# Substitutions in a minibinder against a GGDEF domain-containing protein

The target is a GGDEF domain-containing protein from Mycolicibacterium, possibly a single domain of it.

Target sequence: MVADIDHFKAVNDTAGHSGGDKVLIAFARVLIDAVGDGQPVGRIGGEEFAVLLAGTGLDAAVACAENIRTRVSAQTVDLSGGIASFTASFGIASGAAQSQLTHLVESADKALYKAKAAGRNQVSVGY

Starting minibinder: PFSPEQQKQIIEFFKFLRKEQIKNGFPKPKDPKGKEIYRKAQEKFPDNPEIQEFIKKIFLKKD

The two are predicted to dock like this:
Amino acid sequence: MVADIDHFKAVNDTAGHSGGDKVLIAFARVLIDAVGDGQPVGRIGGEEFAVLLAGTGLDAAVACAENIRTRVSAQTVDLSGGIASFTASFGIASGAAQSQLTHLVESADKALYKAKAAGRNQVSVGY
Amino acid sequence: PFSPEQQKQIIEFFKFLRKEQIKNGFPKPKDPKGKEIYRKAQEKFPDNPEIQEFIKKIFLKKD
Repeated sequence: MVADIDHFKAVNDTAGHSGGDKVLIAFARVLIDAVGDGQPVGRIGGEEFAVLLAGTGLDAAVACAENIRTRVSAQTVDLSGGIASFTASFGIASGAAQSQLTHLVESADKALYKAKAAGRNQVSVGY
Repeated sequence: PFSPEQQKQIIEFFKFLRKEQIKNGFPKPKDPKGKEIYRKAQEKFPDNPEIQEFIKKIFLKKD
């Protein structure tokens, strides 16, 4: 699963980099809390996170991403000059047994692009 | 396909990222703290080509 914060450039443009950092930390906390202790999670870019859901079926992975998406949209962050809310988009790849990491990431990235192109704040599944 | 050992290393790699990134406040990968975390990961998994390639792609990406 790959996740990307929607309109993160606009957050930085409006609230500065410190505001963007607060949104990132809030997103990271929701992600970590939703996937549970010790689960494989990492920041892989300026606004992008990866979650490795080992041993999880596709339907369960989609349900996890939808739960995170809903929790994220309910978040508010106290920024200079006000309270902000934000959303995130998710791309999910499920591999046939023993798929390579780089192939899974590429598939998840393509699905993430579809989610963004379709209007953001949603989960898309890749092949 | 990867071996079971390579799969285990990929899982441990992301668990290591989580632990170090939480500890350091989720730094950007290209910031000094973020780079240090990824370099430590490269040293821990030097024989896993999937991990090495993944890290390379992170640092070749434009943010």

All structures and binding effects described here were predicted by computation, and none was measured.

## 1. K28Y+I58Y

The binder's Lys28, in a loop, lay against target Arg43, and Ile58, in helix 3, against target Ile44. With both changed to tyrosine, predicted binding worsened sharply, and the starting design was kept. The mutant could not be placed reliably on the target. Either ring may have been too bulky for its site.

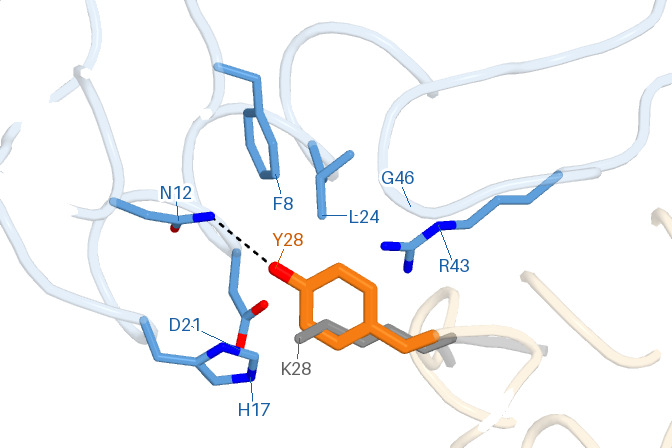
K28Y near target Arg43 and Gly46, with the old side chain gray, the new one orange and target residues blue. Throughout, dashed lines are the polar contacts of just the one model drawn; the description keeps to bonds found in a majority of the models.

## 2. Q6L+E50Q+F54W

The binder's Gln6 had no steady contact. Glu50 hydrogen-bonded to the backbone of target Leu101 and Thr102, and Phe54 covered target Ile44, Leu101 and Val105. With these substitutions, the binder was predicted to grip the target better, and it became the best design so far.

Leu6 grazed Ser99, Gln50 bonded to the backbone of Ser99 and Leu101, and Trp54 added Thr102 to the old ring's contacts. An amide can both donate and accept hydrogen bonds, and tryptophan covers more surface, so either could have helped.

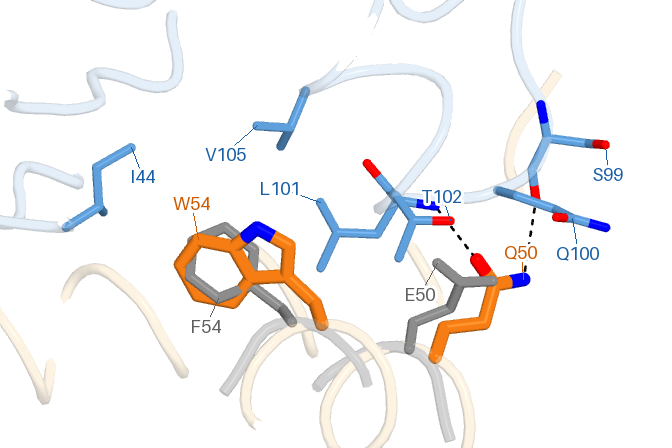
F54W and E50Q with target Ile44, Ser99, Leu101, Thr102 and Val105.

## 3. R18A+Q21G+F26I

In binder helix 1, Arg18 hydrogen-bonded to the backbone of target Gly36, Gln39 and Val41, and Gln21 to that of Arg43. The binder's Phe26 nestled among target Ile25, Ala28, Ile32 and Phe49. This mutant was likely a major setback. It had no dependable docked structure, plausibly because it removed polar anchors and a hydrophobic ring at once.

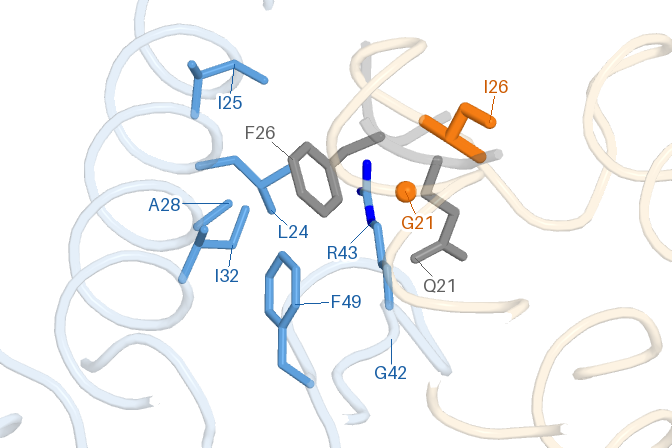
F26I and Q21G laid onto the earlier design's pose, near target Ile32, Arg43 and Phe49.

## 4. Y38F+K57Y

The binder's Tyr38, in helix 2, hydrogen-bonded to the backbone of target Arg43, while Lys57 only brushed target Thr102 and Glu106. After these substitutions, the predicted affinity was lower.

Phe38, lacking the hydroxyl, merely skimmed Arg43, and Tyr57 hardly reached target Asp109. Binder Arg18 also lost its hold on Val41. The missing backbone hydrogen bonds offer a reasonable explanation.

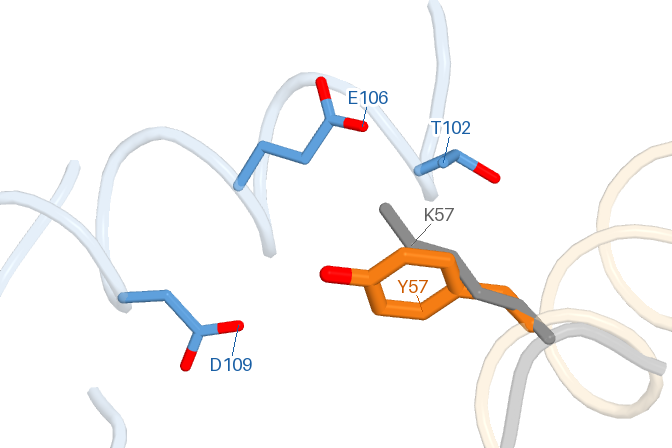
K57Y beside target Thr102, Glu106 and Asp109.

## 5. Q21N+Q50E+W54L

The binder's Gln21 and Gln50 bonded to the target backbone, at Arg43 and at Ser99 and Leu101 respectively, while Trp54 covered the patch around target Val105. Modelled binding deteriorated greatly, leaving no trustworthy pose. Asparagine may have been too short to reach Arg43, and leucine too small for the patch. Glu50 alone seems a weaker explanation, since the starting design docked with it.

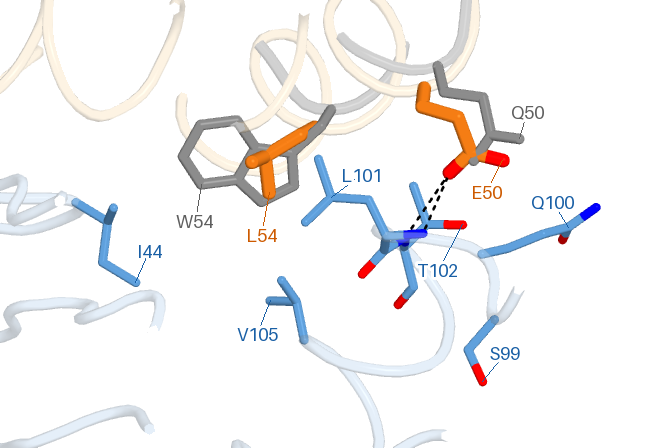
W54L and Q50E with target Ile44, Ser99, Leu101 and Val105.

## 6. F2Y+Q21A+P27S

Near the binder's N-terminus, Phe2 rested along target Gln98 to Leu101 and against Leu104. Gln21 held the backbone of target Arg43, a residue that Pro27 just touched. This mutant's predicted grip was far weaker, and its placement was uncertain. Alanine cannot make Gln21's side-chain hydrogen bond, and losing proline may have loosened the loop.

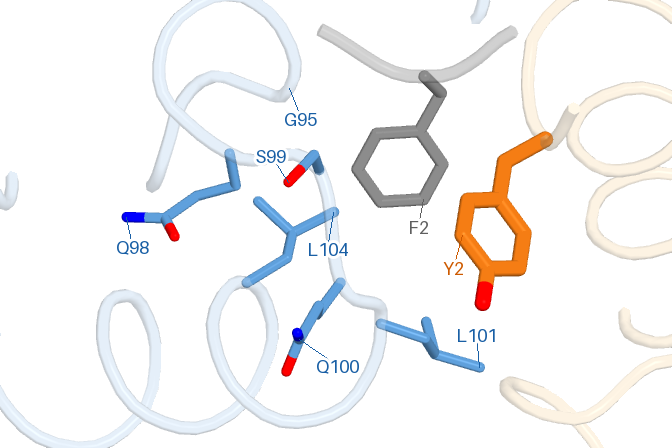
F2Y laid onto the earlier design's pose, beside target Gln98 to Leu101 and Leu104.

## 7. Q21N+G25W+P29N

The binder's Gln21 bonded to target Arg43, Gly25 grazed target Ile25, and Pro29 sat against target Arg43, Ile44 and Gly45. The combination was likely a large step backward.

The pose shifted, and neither asparagine kept a steady contact. Trp25 settled among target Ala28, Ile32, Val41, Gly42 and Phe49, its backbone bonding to Arg43. That hydrophobic site apparently had room for tryptophan, but filling it from here did not seem to offset the losses.

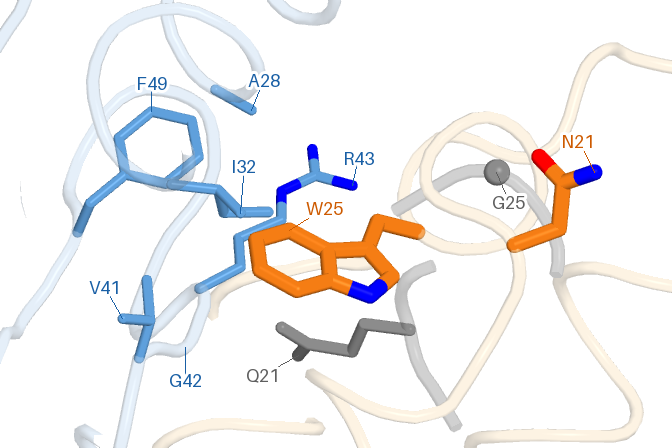
G25W and Q21N near target Ala28, Ile32, Val41, Arg43 and Phe49.

## 8. F2L+P27L+E53Y

The binder's Phe2 lay against target Leu101, Leu104 and the preceding loop, Pro27 brushed target Arg43, and Glu53 leaned on target Thr102. Afterward, the computed affinity was much lower, with no reliable binding arrangement. Leucine may have covered less than Phe2's flat ring, or stiffened the loop less than Pro27.

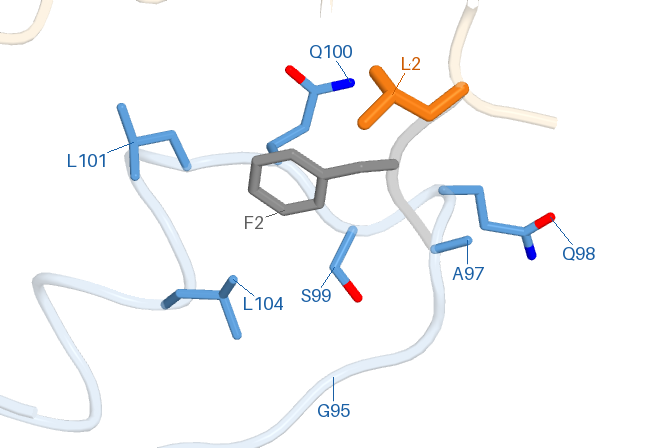
F2L near target Gln98 to Leu101 and Leu104.

## 9. I11K+F26Y+Q50N

The binder's Ile11 touched target Ala54, Phe26 occupied the pocket by target Ile32 and Phe49, and Gln50 bonded to the backbone of target Ser99 and Leu101. Predicted binding fell steeply, and the binder's position could not be established. A charge at a nonpolar contact, a hydroxyl in a greasy pocket or a shortened amide could each have been responsible.

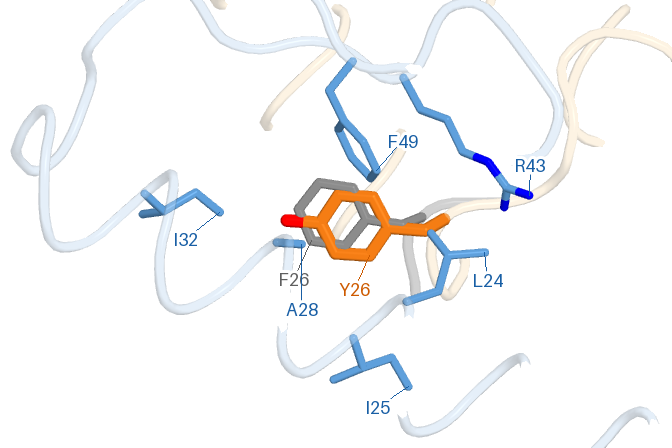
F26Y among target Ile25, Ala28, Ile32 and Phe49.

## 10. R18I+K28E+P29E

The binder's Arg18 reached the target backbone between Gly36 and Val41, while Lys28 and Pro29 both lay against target Arg43. With these substitutions, the binder was expected to hold the target far less well, and no convincing complex emerged. Isoleucine has no polar group to offer the backbone, and glutamates, although opposite in charge to Arg43, may not have replaced the loop's close fit.

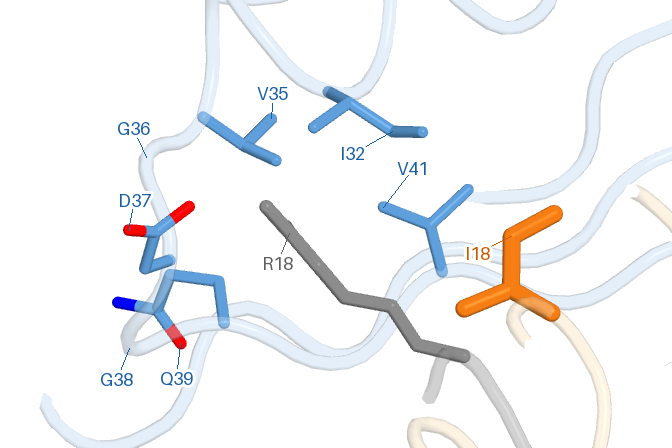
R18I near target Ile32 and Val35 to Gln39.

## 11. R18K+K28L+I58A

The binder's Arg18 bonded to target Gly36, Gln39 and Val41, Lys28 flanked target Arg43, and Ile58 met target Ile44. This mutant was likely a severe setback, and its docking was unresolved. Keeping the positive charge at position 18 was not enough in this combination, and alanine probably left Ile44 less covered.

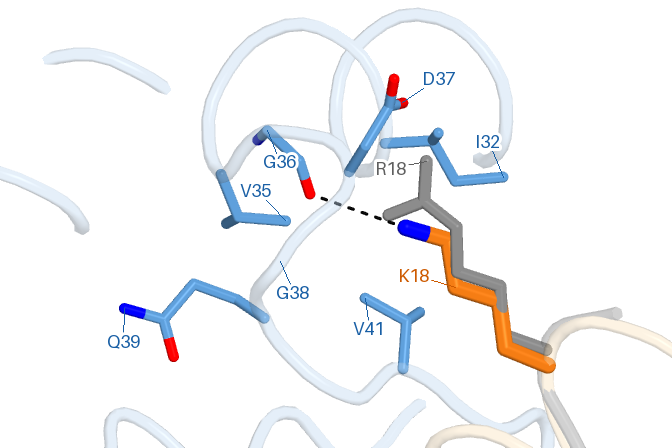
R18K beside target Ile32, Gly36, Gln39 and Val41.

## 12. G25L+E53R+D63L

The binder's Gly25 skimmed target Ile25, Glu53 rested on target Thr102, and Asp63 had no stable partner. After the change, the predicted affinity was far lower.

Arg53 formed a salt bridge with target Glu106, but neither leucine gained a contact, and binder Phe2 slipped off Gln98, Ser99 and Leu104. An exposed salt bridge often adds little, and replacing glycine may have strained the loop.

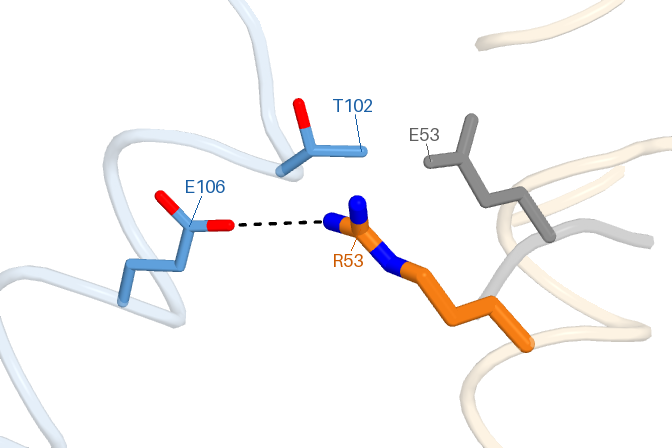
E53R with target Thr102 and Glu106.

## 13. K15R+G25E

The binder's Lys15 lay over target Gly38 and Pro40, and Gly25 just reached target Ile25. Computed binding worsened markedly.

Arg15 kept Pro40 and hydrogen-bonded to the Gly38 backbone, while binder Arg18 lost Gly38 and Glu25 found no partner. These small changes hardly explain so large a drop. Glycine permits turns that other residues resist, so the loop's shape may have suffered.

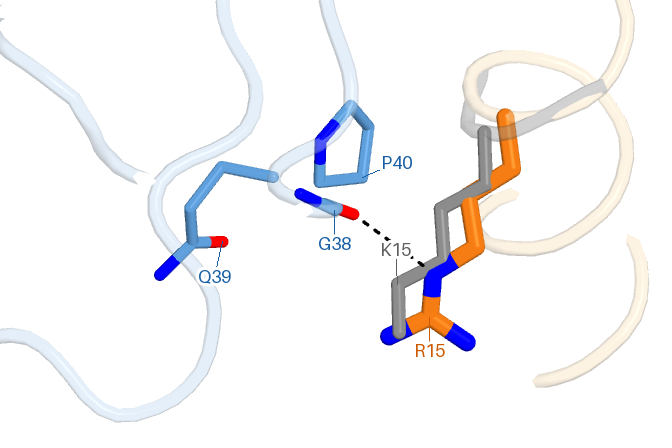
K15R near target Gly38, Gln39 and Pro40.

## 14. R18Q+W54M

The binder's Arg18 spanned target Ile32 and the stretch from Gly36 to Val41, and Trp54 covered target Ile44, Leu101, Thr102 and Val105. With this pair, the modelled grip improved, and the mutant became the best design so far.

Gln18 retained only a hydrogen bond to the Val41 backbone, and Met54 only Leu101 and Val105, so the contacts do not explain the gain. Perhaps a neutral amide suited the exposed edge of the target's strand, while flexible methionine adapted to the hydrophobic patch.

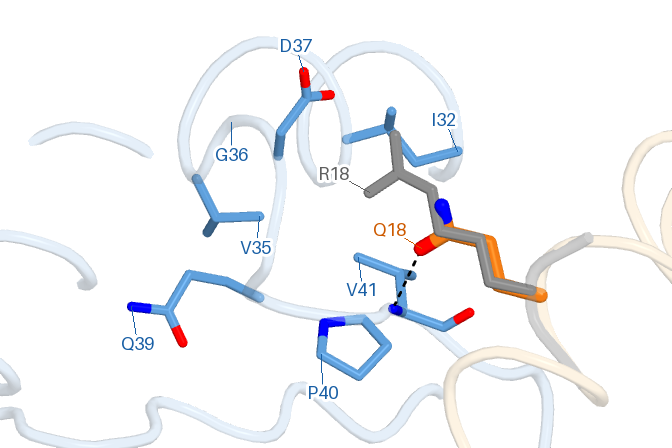
R18Q near target Ile32, Gln39, Pro40 and Val41.

## 15. K15T+P27Q+D63H

The binder's Lys15 rested on target Pro40, while Pro27 and Asp63 lightly touched target Arg43 and Gly46 respectively. The mutant was likely a substantial setback.

Thr15 scarcely reached Pro40, Gln27 still brushed Arg43, and His63 made no lasting contact. Losing lysine's long hydrocarbon stem or proline's rigidity may have mattered, though the interface changed little.

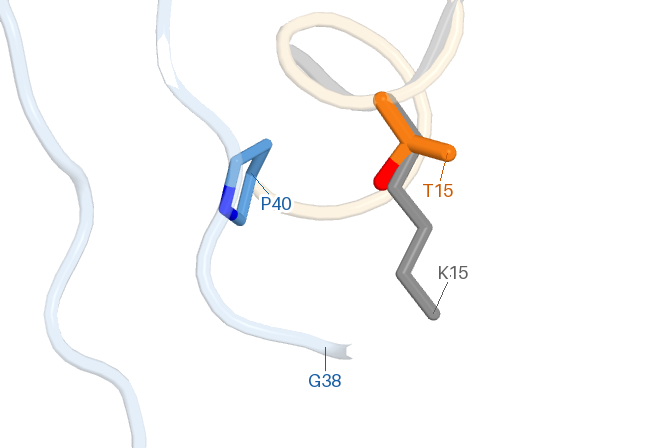
K15T beside target Gly38 and Pro40.

## 16. I51M+E53L

In binder helix 3, Ile51 grazed target Leu101 and Glu53 lay against target Thr102. After these substitutions, the expected affinity was much lower.

Met51 remained marginal, Leu53 lost Thr102, and binder Gln50 gave up its Ser99 hydrogen bond and its contact with Gln100. The substitutions may have disturbed how the start of this helix sat on the target.

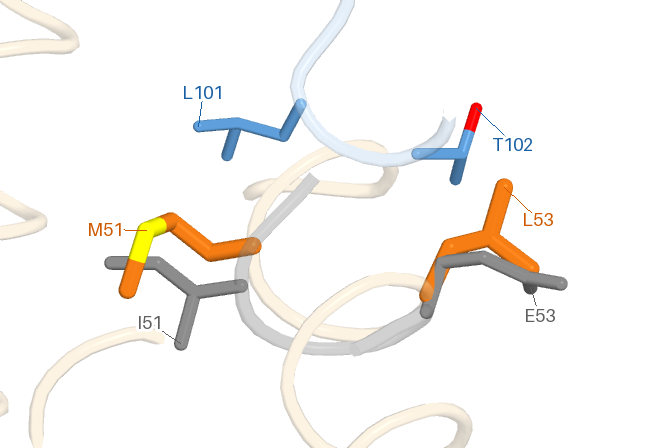
E53L and I51M near target Leu101 and Thr102.

## 17. I10V+Q18Y+Q21Y

The binder's Ile10 touched target Leu52 and Leu101, while Gln18 and Gln21 bonded to the backbone of target Val41 and Arg43. Predicted binding declined drastically, and no credible pose was found. Bulky tyrosines probably could not reproduce the glutamines' hydrogen bonds along the strand.

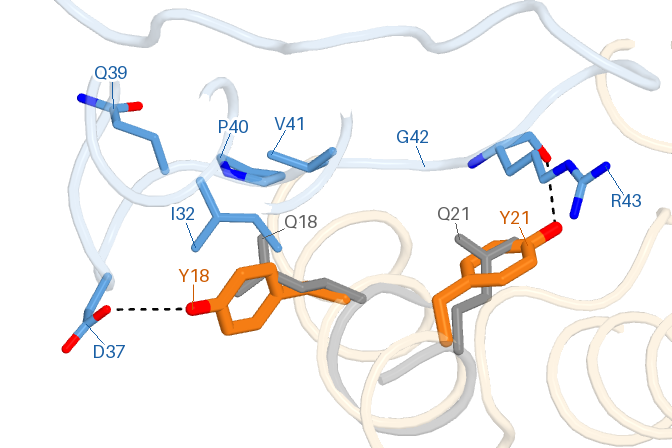
Q18Y and Q21Y along target Gln39 to Arg43.

## 18. F2Y+K28R+I58D

The binder's Phe2 contacted target Ser99 to Leu101 and Leu104, Lys28 lay along target Arg43, and Ile58 met target Ile44. This mutant was predicted to grip far more weakly.

Tyr2 touched only Gln98 and Gln100, Arg28 brought its positive charge close to Arg43, and Asp58 left Ile44 and just skimmed Val105. Repulsion and lost hydrophobic contact probably outweighed a new salt bridge between binder Lys62 and target Glu48.

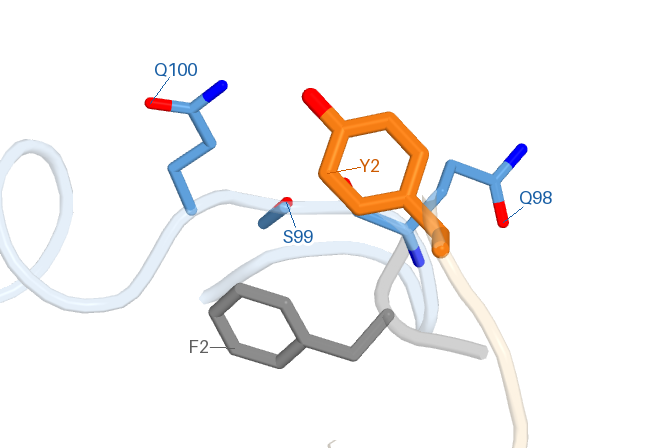
F2Y near target Gln98, Ser99 and Gln100, with the old binder laid onto the new pose.

## 19. F26W+M54F+K57Y

The binder's Phe26 sat against target Ala28, Ile32 and Phe49, Met54 against target Leu101 and Val105, and Lys57 against target Thr102. This mutant was likely an improvement, and it replaced the best design so far.

Trp26 kept the old contacts and extended over Val41, Gly42 and Arg43, probably filling the pocket more completely. Phe54 matched methionine's contacts. Tyr57 lay over Thr102 and Glu106 and hydrogen-bonded to Asp109, unlike in mutant 4, so its value may depend on the surrounding residues. No substitution was tested alone.

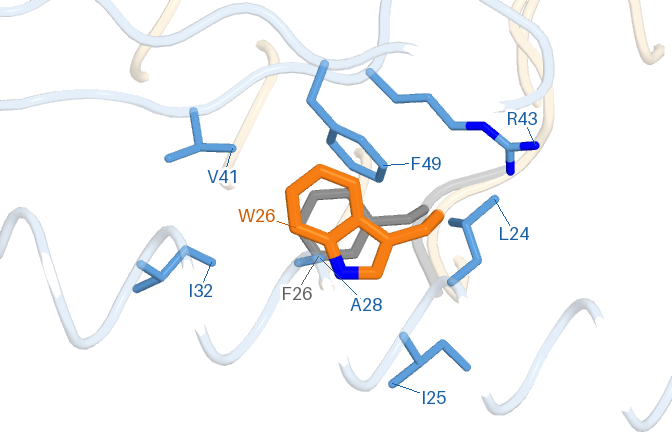
F26W among target Ala28, Ile32, Val41, Arg43 and Phe49.

## What the target wants from a binder

Mutant 19 was the best design overall, with a confidently modelled interface and far better predicted binding than the start. It carried Q6L+R18Q+F26W+E50Q+K57Y, with position 54 back at phenylalanine.

Final sequence: PFSPELQKQIIEFFKFLQKEQIKNGWPKPKDPKGKEIYRKAQEKFPDNPQIQEFIKYIFLKKD

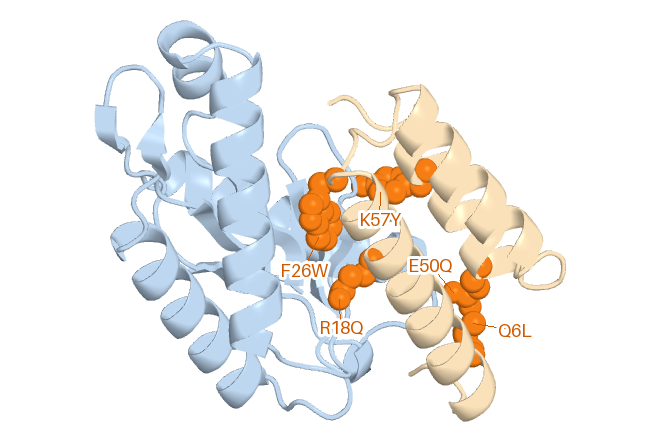
The final complex, with the target pale blue, the binder pale orange and side chains that differ from the start as orange spheres.

The predictions favor hydrogen bonds to the target's exposed backbone: binder Gln18 to Val41, Gln21 and Tyr38 to Arg43, and Gln50 to Ser99 and Leu101. They also favor a large aromatic residue at binder position 26, tryptophan in the best design, in the pocket by target Ala28, Ile32 and Phe49.

Hydrophobic contacts carry much of the rest. The binder's Phe2, Ile10 and Phe54 surround target Leu101, Phe14 covers target Pro40, Ala50 and Leu52, and Pro29 and Ile58 meet target Ile44. Phenylalanine, tryptophan and methionine at position 54 all appeared in improved designs. At the rim, binder Tyr57 and Lys61 engage target Asp109, and Lys61 also pairs with Glu48.

The predictions disfavor replacing binder Gln21, the loop's Gly25, Pro27, Lys28 or Pro29, or Phe2, Glu53 or Ile58. Every mutant that did so fared much worse, although each carried other substitutions too. They also suggest avoiding shortened amides at the backbone anchors, polar groups at hydrophobic contacts, and an arginine crowded against target Arg43.